Stepwise edits to a nanobody against a DGC domain protein from Syntrophoarchaeum

The target is the DGC domain protein from Syntrophoarchaeum: MRALSETVIRYRVADIPMTTDKLVIEGVRGGRRKPICLFPCSGFNIPGEAARRASAIISEEIFPDISETLGIVELTRAFIDGNTPSFRKKLGKQKVITVDGCSYQCAREFITRFLRIEPEREIVIGLGGNREEEASKLTRTRKEDIDRAVLLIKECIEEIYPKSG
The starting binder is a nanobody, numbered straight along the chain: EVQLQASGGGLVQAGGSLRLSCAASRSISSFLRMGWYRQAPGKQRELVASIYSDGTTRYPDSVKGRFAISRDNAENTVYLQMNSLKPEDTAVYYCNTYDNVRNEFWGQGTQVTVSS

Predicted structure:
């Protein structure tokens, strides 16, 4: 009796042309090292999304000259490519700020336990106020949640890297 | 379009206390965050306290435990209670808020002088 065939969708990675040797993580290989690295949470809940989006706003718009954002995806790519030691060395020369959404502090745990780096600052964004029903919602992130996170990170950077004026 | 007026500065002996006030031209309940900064002569401006609409407060280590920020929505005023003052606290103190994360509004400074 023959086994039942099933419909399978495969992505044969070896058949997909890899037109580049490796993806170069921006800010790791592409220029001057920034003194500050933001390492945000990768969670999908409201404070996790706020952490990620706020970190991007900080490094791209508010403090582009002194900060950059790298996260779990960049670390995972480095690990897959055998580049974890280089990634660790880079972060070891920066002032790392972990930007977590909640008190589990997964970003901090990666930085301290996996990479063995002491962060300069640890930020937990949280929900901002009493929004107990929204902790697990994936689509309810508001502009105010992101703006609050931006201001928290901005204040932290100003304490670490004073600017004139 | 936001106007902030800081007041309450003055001369005080070391170990003393002052309370600064920052009155806003609009309801402070609409502000996401208000903060106090200080600048001593020849030094960079530094944060000394911030308060968010959800009640979250932040302080640098240099003032933690000595300074307390609070808000009174009915009076449209944010306060900075400064206790155990030291000569190092001598500075011009400014309050600020944001229209959005890119637009800051600043009050006029109020001088605080702590004598030894």
């Amino acid at each position: 009796m023959r086994a039942l065939s099933e419909t399978v969708i495969r992505y044969r990675v070896a058949d997909i042309p890899m037109t580049t040797d490796k993806l170069v993580i921006e800010g790791v290989r592409g220029g001057r090292r920034k003194p500050i690295c933001l390492f945000p949470c990768s969670g999908f809940n409201i404070p996790g999304e706020a952490a990620r989006r706020a970190s991007a706003i900080i490094s791209e718009e508010i403090f582009p000259d002194i900060s950059e954002t790298l996260g779990i995806v960049e670390l995972t790519r480095a690990f897959i490519d055998g580049n974890t030691p280089s990634f660790r060395k880079k972060l070891g020369k920066q002032k790392v700020i972990t930007v977590d959404g909640c008190s589990y502090q997964c970003a901090r745990e990666f930085i301290t336990r996996f990479l063995r780096i002491e962060p300069e600052r640890e930020i937990v964004i949280g929900l901002g106020g009493n929004r107990e029903e929204e902790a697990s919602k994936l689509t309810r992130t508001r502009k105010e949640d992101i703006d609050r996170a931006v201001l928290l990170i901005k204040e932290c950077i100003e304490e670490i890297y004073p600017k004139s004026g | 379009e936001v106007q902030l007026q800081a007041s309450g500065g003055g001369l005080v002996q070391a170990g003393g206390s002052l309370r600064l006030s920052c009155a806003a031209s609009r309801s402070i309940s609409s502000f996401l965050r208000m903060g106090w900064y200080r600048q001593a002569p020849g030094k960079q401006r530094e944060l000394v306290a911030s308060i968010y609409s959800d009640g979250t407060t932040r302080y640098p280590d240099s003032v933690k435990g000595r300074f307390a920020i609070s808000r009174d929505n009915a009076e449209n005023t944010v306060y900075l209670q400064m206790n155990s003052l030291k000569p190092e606290d001598t500075a011009v103190y400014y309050c600020n808020t944001y229209d959005n994360v890119r637009n800051e509004f600043w009050g006029q400074g109020t001088q605080v002088t702590v004598s030894s």
Everything below, structures and outcomes alike, was computed by a structure prediction model rather than measured, and real binding may differ.

1. The first step made four replacements in the parent, meaning the best design so far (here the starting nanobody): Leu32 to Ile in CDR1, Asp54 to Phe and Thr56 to Phe in CDR2, and Arg102 to Lys in CDR3. Leu32 had packed on the target's Asp147 and Leu151. Asp54 sat against Gly128 and formed a salt bridge with the target's Arg148, which also took a hydrogen bond from Thr56, while Arg102 paired with Glu61. With this set in place, the nanobody was predicted to bind the target much less strongly. The model no longer settled on a placement, so there were no new contacts to read. One possible reason is that two bulky, nonpolar Phe side chains replaced small polar ones beside a charged Arg, but the set can't be split. The parent stayed as it was.

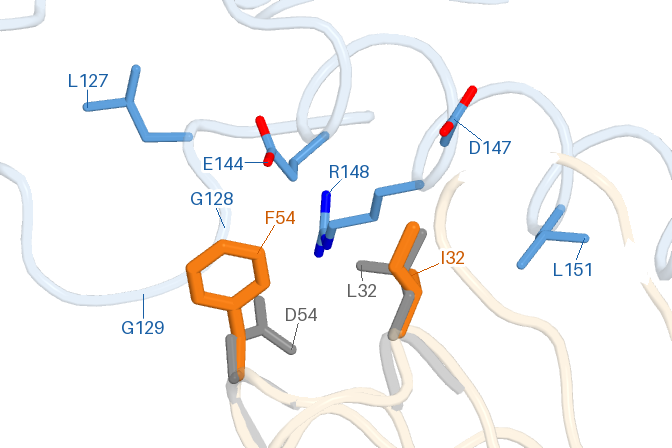
Close-up of Asp54 to Phe and Leu32 to Ile, with the old side chains in gray, the new ones in orange and the target's Leu127, Gly128, Gly129, Glu144, Asp147, Arg148 and Leu151 in blue, the variant laid onto the parent's pose. The close-ups each come from a single predicted structure, whose polar contacts are dashed; only those that persist from model to model count as bonds in the text.

2. Step two paired Asp54 to Tyr in CDR2 with Glu104 to Asp in CDR3. In the parent, Asp54 still had its salt bridge to the target's Arg148 and its packing on Gly128, while Glu104 had no lasting contact with the target. When the pair was introduced into the parent, predicted binding declined sharply. Again the binder's position became too uncertain to read contacts from. Tyr is much larger than Asp and carries no charge, which may not suit the spot beside Gly128 and Arg148, though the change at 104 came along with it. The parent was kept.

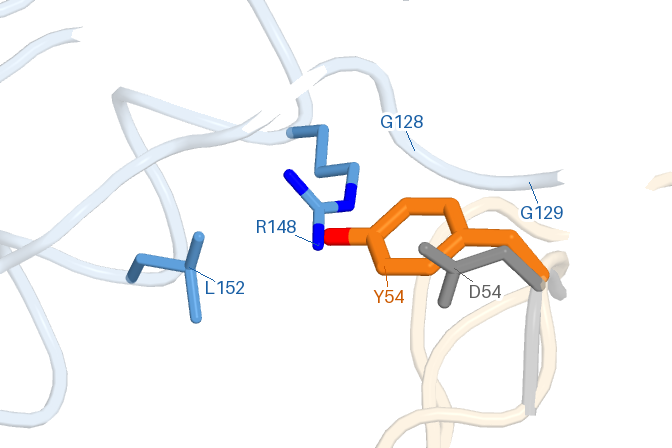
Close-up of Asp54 to Tyr with the target's Gly128, Gly129, Arg148 and Leu152, the variant laid onto the parent's pose.

3. Step three was a single replacement, Tyr52 to Arg, in CDR2. Tyr52 had packed on the target's Leu151 and Leu152, with hydrogen bonds to the backbone of Leu151 and to Glu155. The likely effect of this replacement was that binding got much weaker, according to the model. No dependable arrangement of the complex came out, so what Arg52 would touch is unknown. A plausible reading is that a charged, non-aromatic side chain is a poor stand-in for an aromatic ring lying on two leucines. The parent did not change.

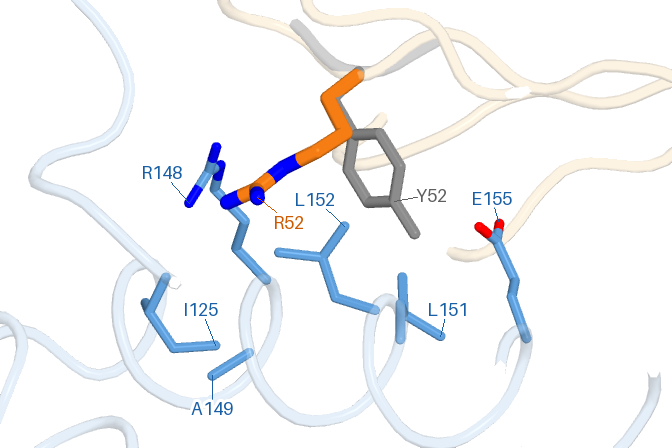
Close-up of Tyr52 to Arg with the target's Ile125, Arg148, Ala149, Leu151, Leu152 and Glu155, the variant laid onto the parent's pose.

4. Step four combined Tyr52 to His and Arg58 to Leu in CDR2 with Arg102 to His and Glu104 to Tyr in CDR3. Tyr52 had the contacts just described. Arg58 packed on the target's Glu155 and made salt bridges with both Glu155 and Glu159, Arg102 reached Glu61, and Glu104 touched nothing steadily. When introduced together into this binder, the four were predicted to impair binding badly. The model lost its grip on the pose, leaving no contacts to compare. Leu58 can't offer the positive charge that faced two glutamates, which may have contributed, but no single replacement can be blamed. The parent carried on unchanged.

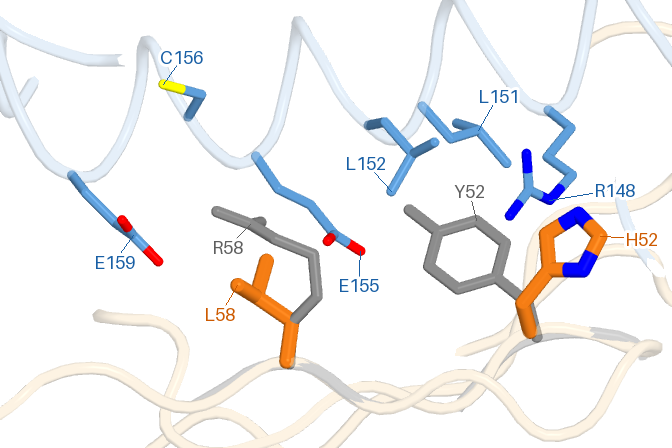
Close-up of Tyr52 to His and Arg58 to Leu with the target's Arg148, Leu151, Leu152, Glu155, Cys156 and Glu159, the variant laid onto the parent's pose.

5. Step five returned to CDR2 with one replacement, Asp54 to Asn. Asp54 was the residue with the salt bridge to the target's Arg148 and the packing on Gly128. With Asn there instead, the nanobody was predicted to bind the target more strongly, by a clear margin. Asn54 packed on Arg148, without the salt bridge, and the binder's Arg58 now lay near the target's Arg121, a like charge. The contacts alone don't explain the gain. At most, they suggest that a small polar side chain suits this spot and that the negative charge wasn't essential. This design became the new parent.

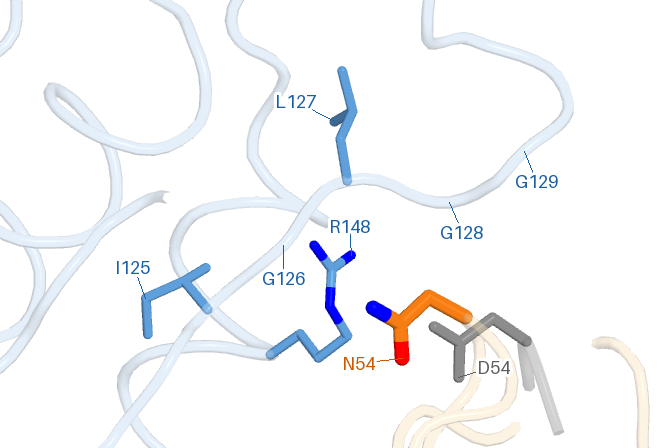
Close-up of Asp54 to Asn with the target's Ile125, Gly126, Leu127, Gly128, Gly129 and Arg148.

6. Step six tested Leu32 to Ile in CDR1 by itself. Leu32 packed on the target's Asp147 and Leu151. When this replacement was introduced into the parent, binding was predicted to decline by a large amount. The model offered no trustworthy placement of the binder, so Ile32's contacts are unknown. Leu and Ile are equally greasy and differ only in where the side chain branches, so the size of the drop is hard to account for. The parent kept Leu32.

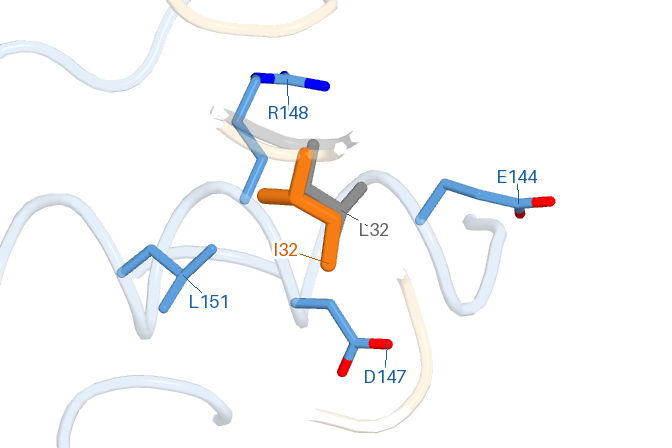
Close-up of Leu32 to Ile with the target's Glu144, Asp147, Arg148 and Leu151, the variant laid onto the parent's pose.

7. Step seven made four replacements: Leu32 to Asn and Arg33 to Asp in CDR1, Arg58 to Lys in CDR2, and Val101 to Arg in CDR3. Leu32 packed on the target's Asp147 and Leu151, Arg33 made a salt bridge with Glu155, and Arg58 paired with Glu155 and Glu159. Val101 packed on Asp147, Val150 and Leu151. The likely effect of the set was much weaker binding, in the model's estimate. The predicted pose fell apart and showed no usable contacts. Asp33 would put a negative charge where Arg had met Glu155, a probable source of repulsion, though the other three may matter as much. The parent was retained.

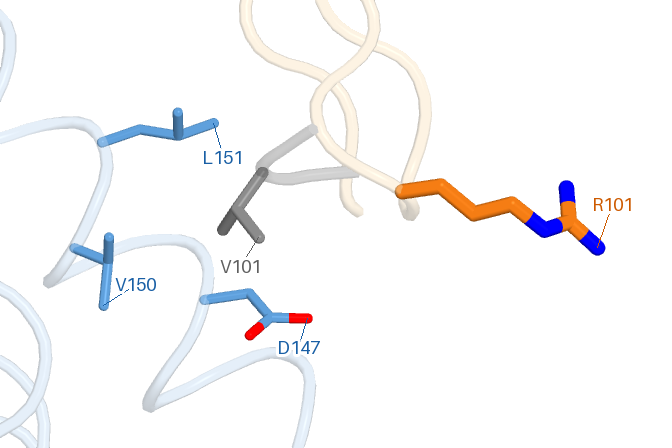
Close-up of Val101 to Arg with the target's Asp147, Val150 and Leu151, the variant laid onto the parent's pose.

8. Step eight replaced Tyr52 with Phe, which removes only the ring's hydroxyl. In the parent, Tyr52 packed on the target's Arg148, Leu151, Leu152 and Glu155, and hydrogen-bonded to the backbone of Leu151 and to Glu155. When introduced into this binder, the replacement was predicted to improve binding clearly. Phe52 kept all of the packing and gave up both hydrogen bonds, while the binder's Glu104 came near the like-charged Glu158 of the target. It appears that the aromatic packing counts for more here than the hydroxyl. Phe52 went into the new parent.

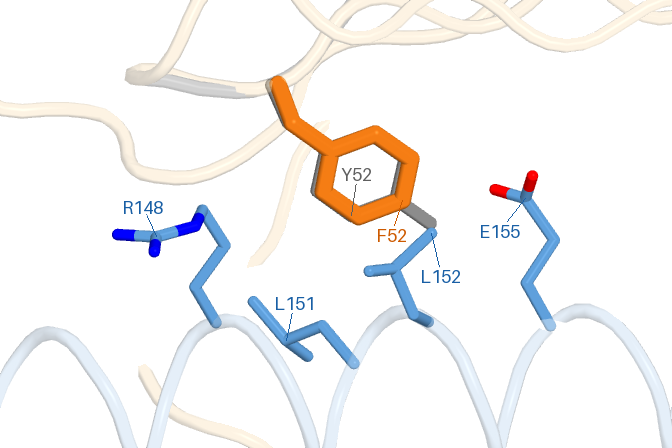
Close-up of Tyr52 to Phe with the target's Arg148, Leu151, Leu152 and Glu155.

9. Step nine put Tyr back at position 52 and changed Arg58 to Ser, both in CDR2. Phe52 packed on the target's Arg148, Leu151, Leu152 and Glu155. Arg58 packed on Glu155 and held salt bridges with Glu155 and Glu159, despite lying close to Arg121. With both replacements, the nanobody was predicted to bind the target far less strongly. The binder could not be placed with any assurance. Ser58 is short and uncharged, so the loss of pairing with the two glutamates is a likely factor, but this step doesn't separate it from the change at 52. The parent stood.

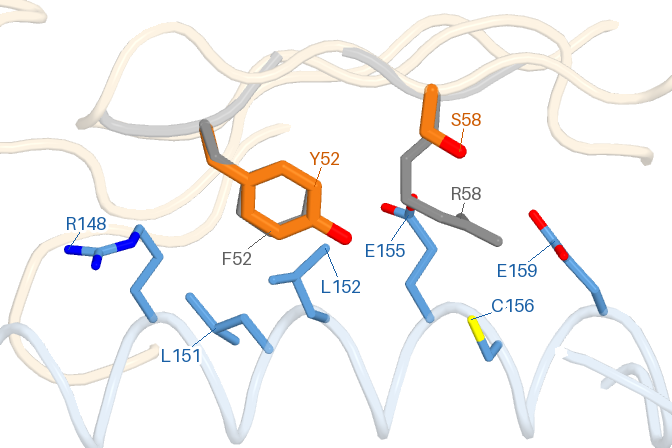
Close-up of Phe52 to Tyr and Arg58 to Ser with the target's Arg148, Leu151, Leu152, Glu155, Cys156 and Glu159, the variant laid onto the parent's pose.

10. Step ten changed two neighbors in CDR2, Phe52 to Arg and Ser53 to Lys. Phe52 had the packing described above, and Ser53 only grazed the target's Arg148. When the two were introduced into the parent, predicted binding declined steeply. No reliable pose emerged. Two added positive charges near the target's Arg148 would be expected to repel it, and the aromatic ring was gone too. The parent remained in place.

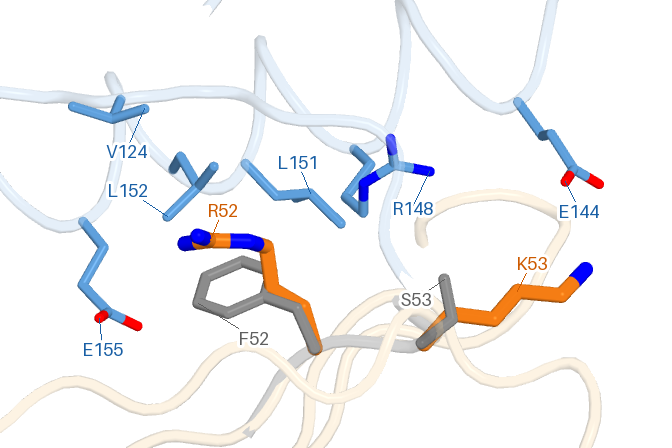
Close-up of Phe52 to Arg and Ser53 to Lys with the target's Val124, Glu144, Arg148, Leu151, Leu152 and Glu155, the variant laid onto the parent's pose.

11. Step eleven joined Thr56 to Gln in CDR2 with Tyr98 to Asn in CDR3. Thr56 had no lasting contact in the current parent, while Tyr98 packed on the target's Leu151 and hydrogen-bonded to Lys154. The likely effect of the pair was that binding got plainly stronger, by the model's reckoning. Gln56 made a hydrogen bond to the backbone of the target's Val124. Asn98 still packed on Leu151 but lost Lys154. Elsewhere, the binder's Val101 let go of Leu151, and Glu104 was no longer close to Glu158. The longer Gln may simply reach a partner that Thr could not, though the pair's gain can't be divided here. Both replacements were carried forward.

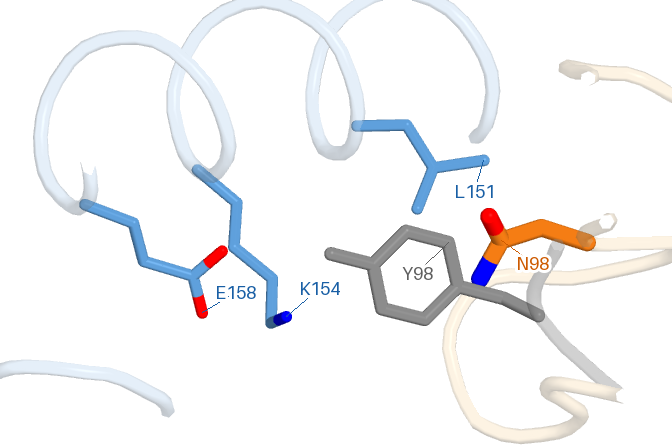
Close-up of Tyr98 to Asn with the target's Leu151, Lys154 and Glu158.

12. Step twelve was Leu32 to Tyr in CDR1. In this parent, Leu32 packed on the target's Glu144, Asp147 and Leu151. When introduced into this binder, the replacement was predicted to impair binding severely. Yet Tyr32 packed on the same three residues and added a hydrogen bond to Asp147. The only listed loss was the packing of the binder's Arg58 on Glu155. These contacts don't explain so large a drop; the extra bulk of Tyr may carry a cost that they don't show. Leu32 stayed in the parent.

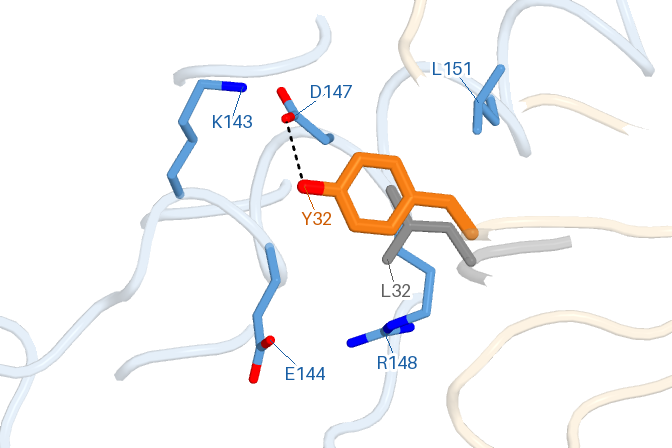
Close-up of Leu32 to Tyr with the target's Lys143, Glu144, Asp147, Arg148 and Leu151.

13. Step thirteen made four replacements: Phe31 to Ile and Leu32 to Ile in CDR1, and Asp99 to Leu and Arg102 to Thr in CDR3. Phe31 and Asp99 had no steady contact with the target, Leu32 packed on Glu144, Asp147 and Leu151, and Arg102 was only marginally in touch with Glu61. With all four, the nanobody was predicted to bind the target more strongly, a clear gain. Ile32 packed on the target's Arg148 and Leu151, Thr102 packed on Asp15, and the binder's Arg33 added packing on Leu151. Ile31 and Leu99 still touched nothing steadily. Since Ile32 had done badly alone in step six, its effect seems to depend on its surroundings, and the gain belongs to the group. The group became the new parent.

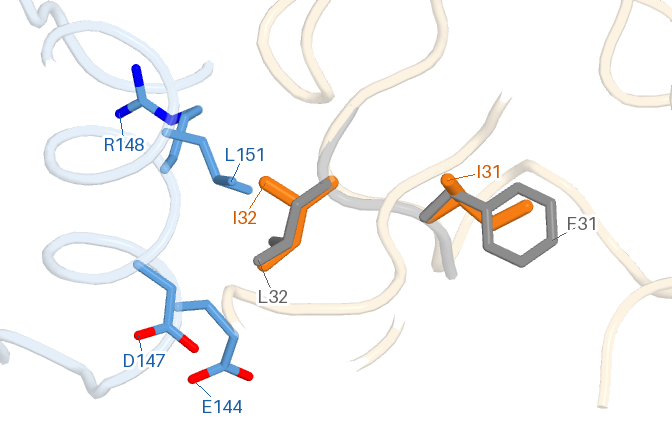
Close-up of Leu32 to Ile and Phe31 to Ile with the target's Glu144, Asp147, Arg148 and Leu151, the old binder laid onto the new pose.

14. Step fourteen restored Tyr at position 98 in CDR3, in place of Asn. Asn98 packed on the target's Leu151. When this replacement was introduced into the parent, predicted binding declined, plainly but not drastically. Tyr98 packed on Leu151 and regained its hydrogen bond to Lys154, and the binder's Val101 picked up Leu151 while Arg33 lost it. The added contacts would suggest the opposite result, so the cause is unclear; the smaller Asn may just fit this parent better. Asn98 was kept.

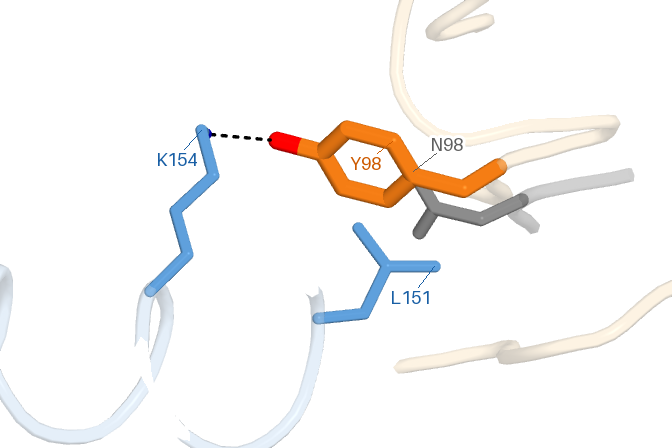
Close-up of Asn98 to Tyr with the target's Leu151 and Lys154.

15. Step fifteen isolated Arg58 to Ser in CDR2. Arg58 packed on the target's Glu155 and made salt bridges with Glu155 and Glu159, with Arg121 nearby. The likely effect was much weaker binding, as modelled. Ser58 kept only a hydrogen bond to Glu155. Around it, the binder's Arg33 packed on Glu155, Pro60 packed on Glu159, and the backbone of Asp61 hydrogen-bonded to Glu159, while Leu47 lost Glu159 and Phe52 lost Glu155. The simplest inference is that a positive charge is needed opposite these two glutamates. Arg58 stayed.

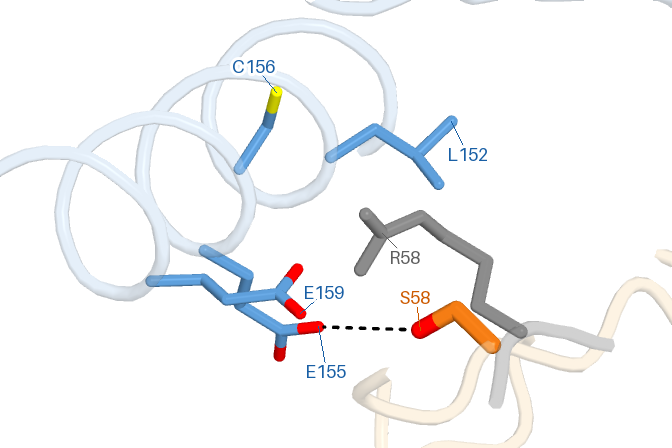
Close-up of Arg58 to Ser with the target's Leu152, Glu155, Cys156 and Glu159.

16. Step sixteen changed Arg33 to His in CDR1, Ser50 to Gly in CDR2, and Val101 to Thr and Glu104 to Ile in CDR3. Arg33 packed on the target's Leu151 and made a salt bridge with Glu155, to which Ser50 also hydrogen-bonded. Val101 packed on Tyr11, Ile16, Asp147 and Val150, and Glu104 on Pro17. When introduced into this binder, the set was predicted to impair binding greatly. His33 kept a hydrogen bond and packing with Glu155, Gly50 and Ile104 touched nothing steadily, and Thr101 held only Asp147 and Val150. The binder's Arg58 gained Cys156, while Leu47 lost Glu159. Thinner contact across several positions probably explains the drop, with no way to rank them. The parent was unchanged.

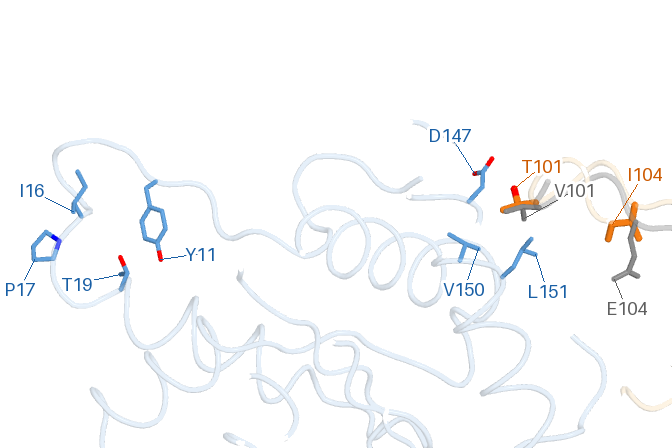
Close-up of Val101 to Thr and Glu104 to Ile with the target's Tyr11, Ile16, Pro17, Thr19, Asp147, Val150 and Leu151.

17. Step seventeen replaced Asn100 with Val in CDR3. Asn100 made only slight contact with the target's Asp147 and Leu151. With Val there, the nanobody was predicted to bind the target much less strongly. Val100 had no steady contact, and the whole binder shifted on the target. So small a contact doesn't account for so large an effect, though losing a polar side chain near Asp147 may have played a part. Asn100 was kept.

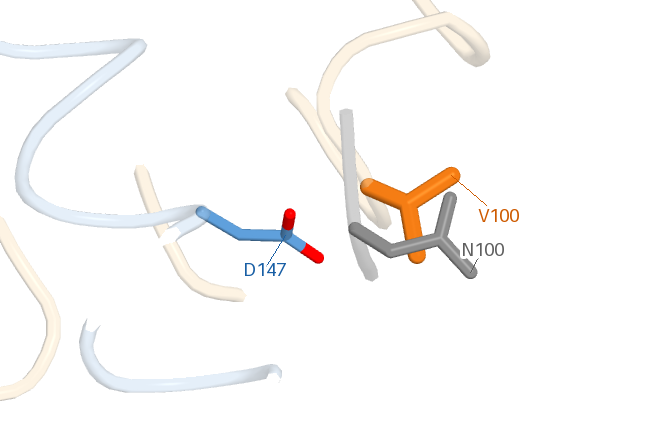
Close-up of Asn100 to Val with the target's Asp147.

The best design overall was therefore the one from step thirteen, predicted to bind far more strongly than the starting nanobody: EVQLQASGGGLVQAGGSLRLSCAASRSISSIIRMGWYRQAPGKQRELVASIFSNGQTRYPDSVKGRFAISRDNAENTVYLQMNSLKPEDTAVYYCNTNLNVTNEFWGQGTQVTVSS

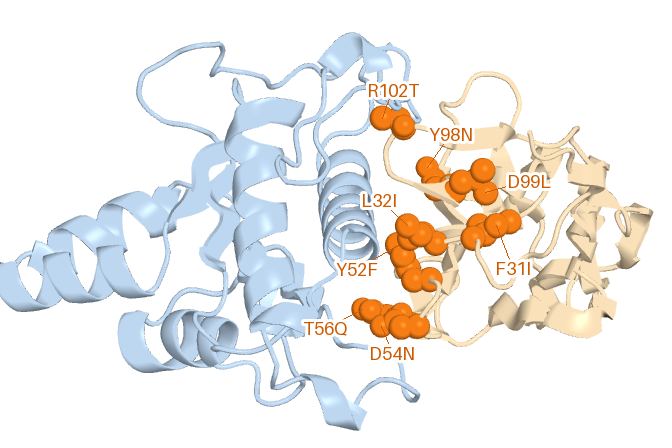
The whole final complex, with the target in pale blue, the binder in pale orange and the side chains that differ from the start shown as orange spheres.

Taken together, the predictions favor a binder that matches a mixed surface of leucines and acidic residues on the target. The clearest requirement is Arg at position 58, facing Glu155 and Glu159: Ser failed there on its own, and Leu and Lys both failed in groups. Position 52 wants an aromatic ring against Leu151 and Leu152. Phe was favored over Tyr when tested alone, and Arg is one to avoid. Position 54, beside Arg148, favors small, neutral Asn over Asp, while bulky Phe and Tyr appeared only in sets that lost. At 98, Asn was favored over Tyr, even though Tyr made more contacts.

Other lessons are less certain. Gln at 56 reaches the backbone of Val124, but it arrived together with Asn98. Arg33, Ser50 and Val101 are best left alone, since their replacements went badly, though only ever in groups. Asn100 also looks worth keeping, for reasons the contacts don't show. Position 32 accepts a greasy side chain but depends on context: Ile lost alone and was favored only alongside Ile31, Leu99 and Thr102, whose separate shares are unknown, and Tyr lost despite an extra hydrogen bond. A sound habit for this target is to protect the charge pairing at 58 and the ring at 52 first, and not to judge a replacement by its new contacts alone.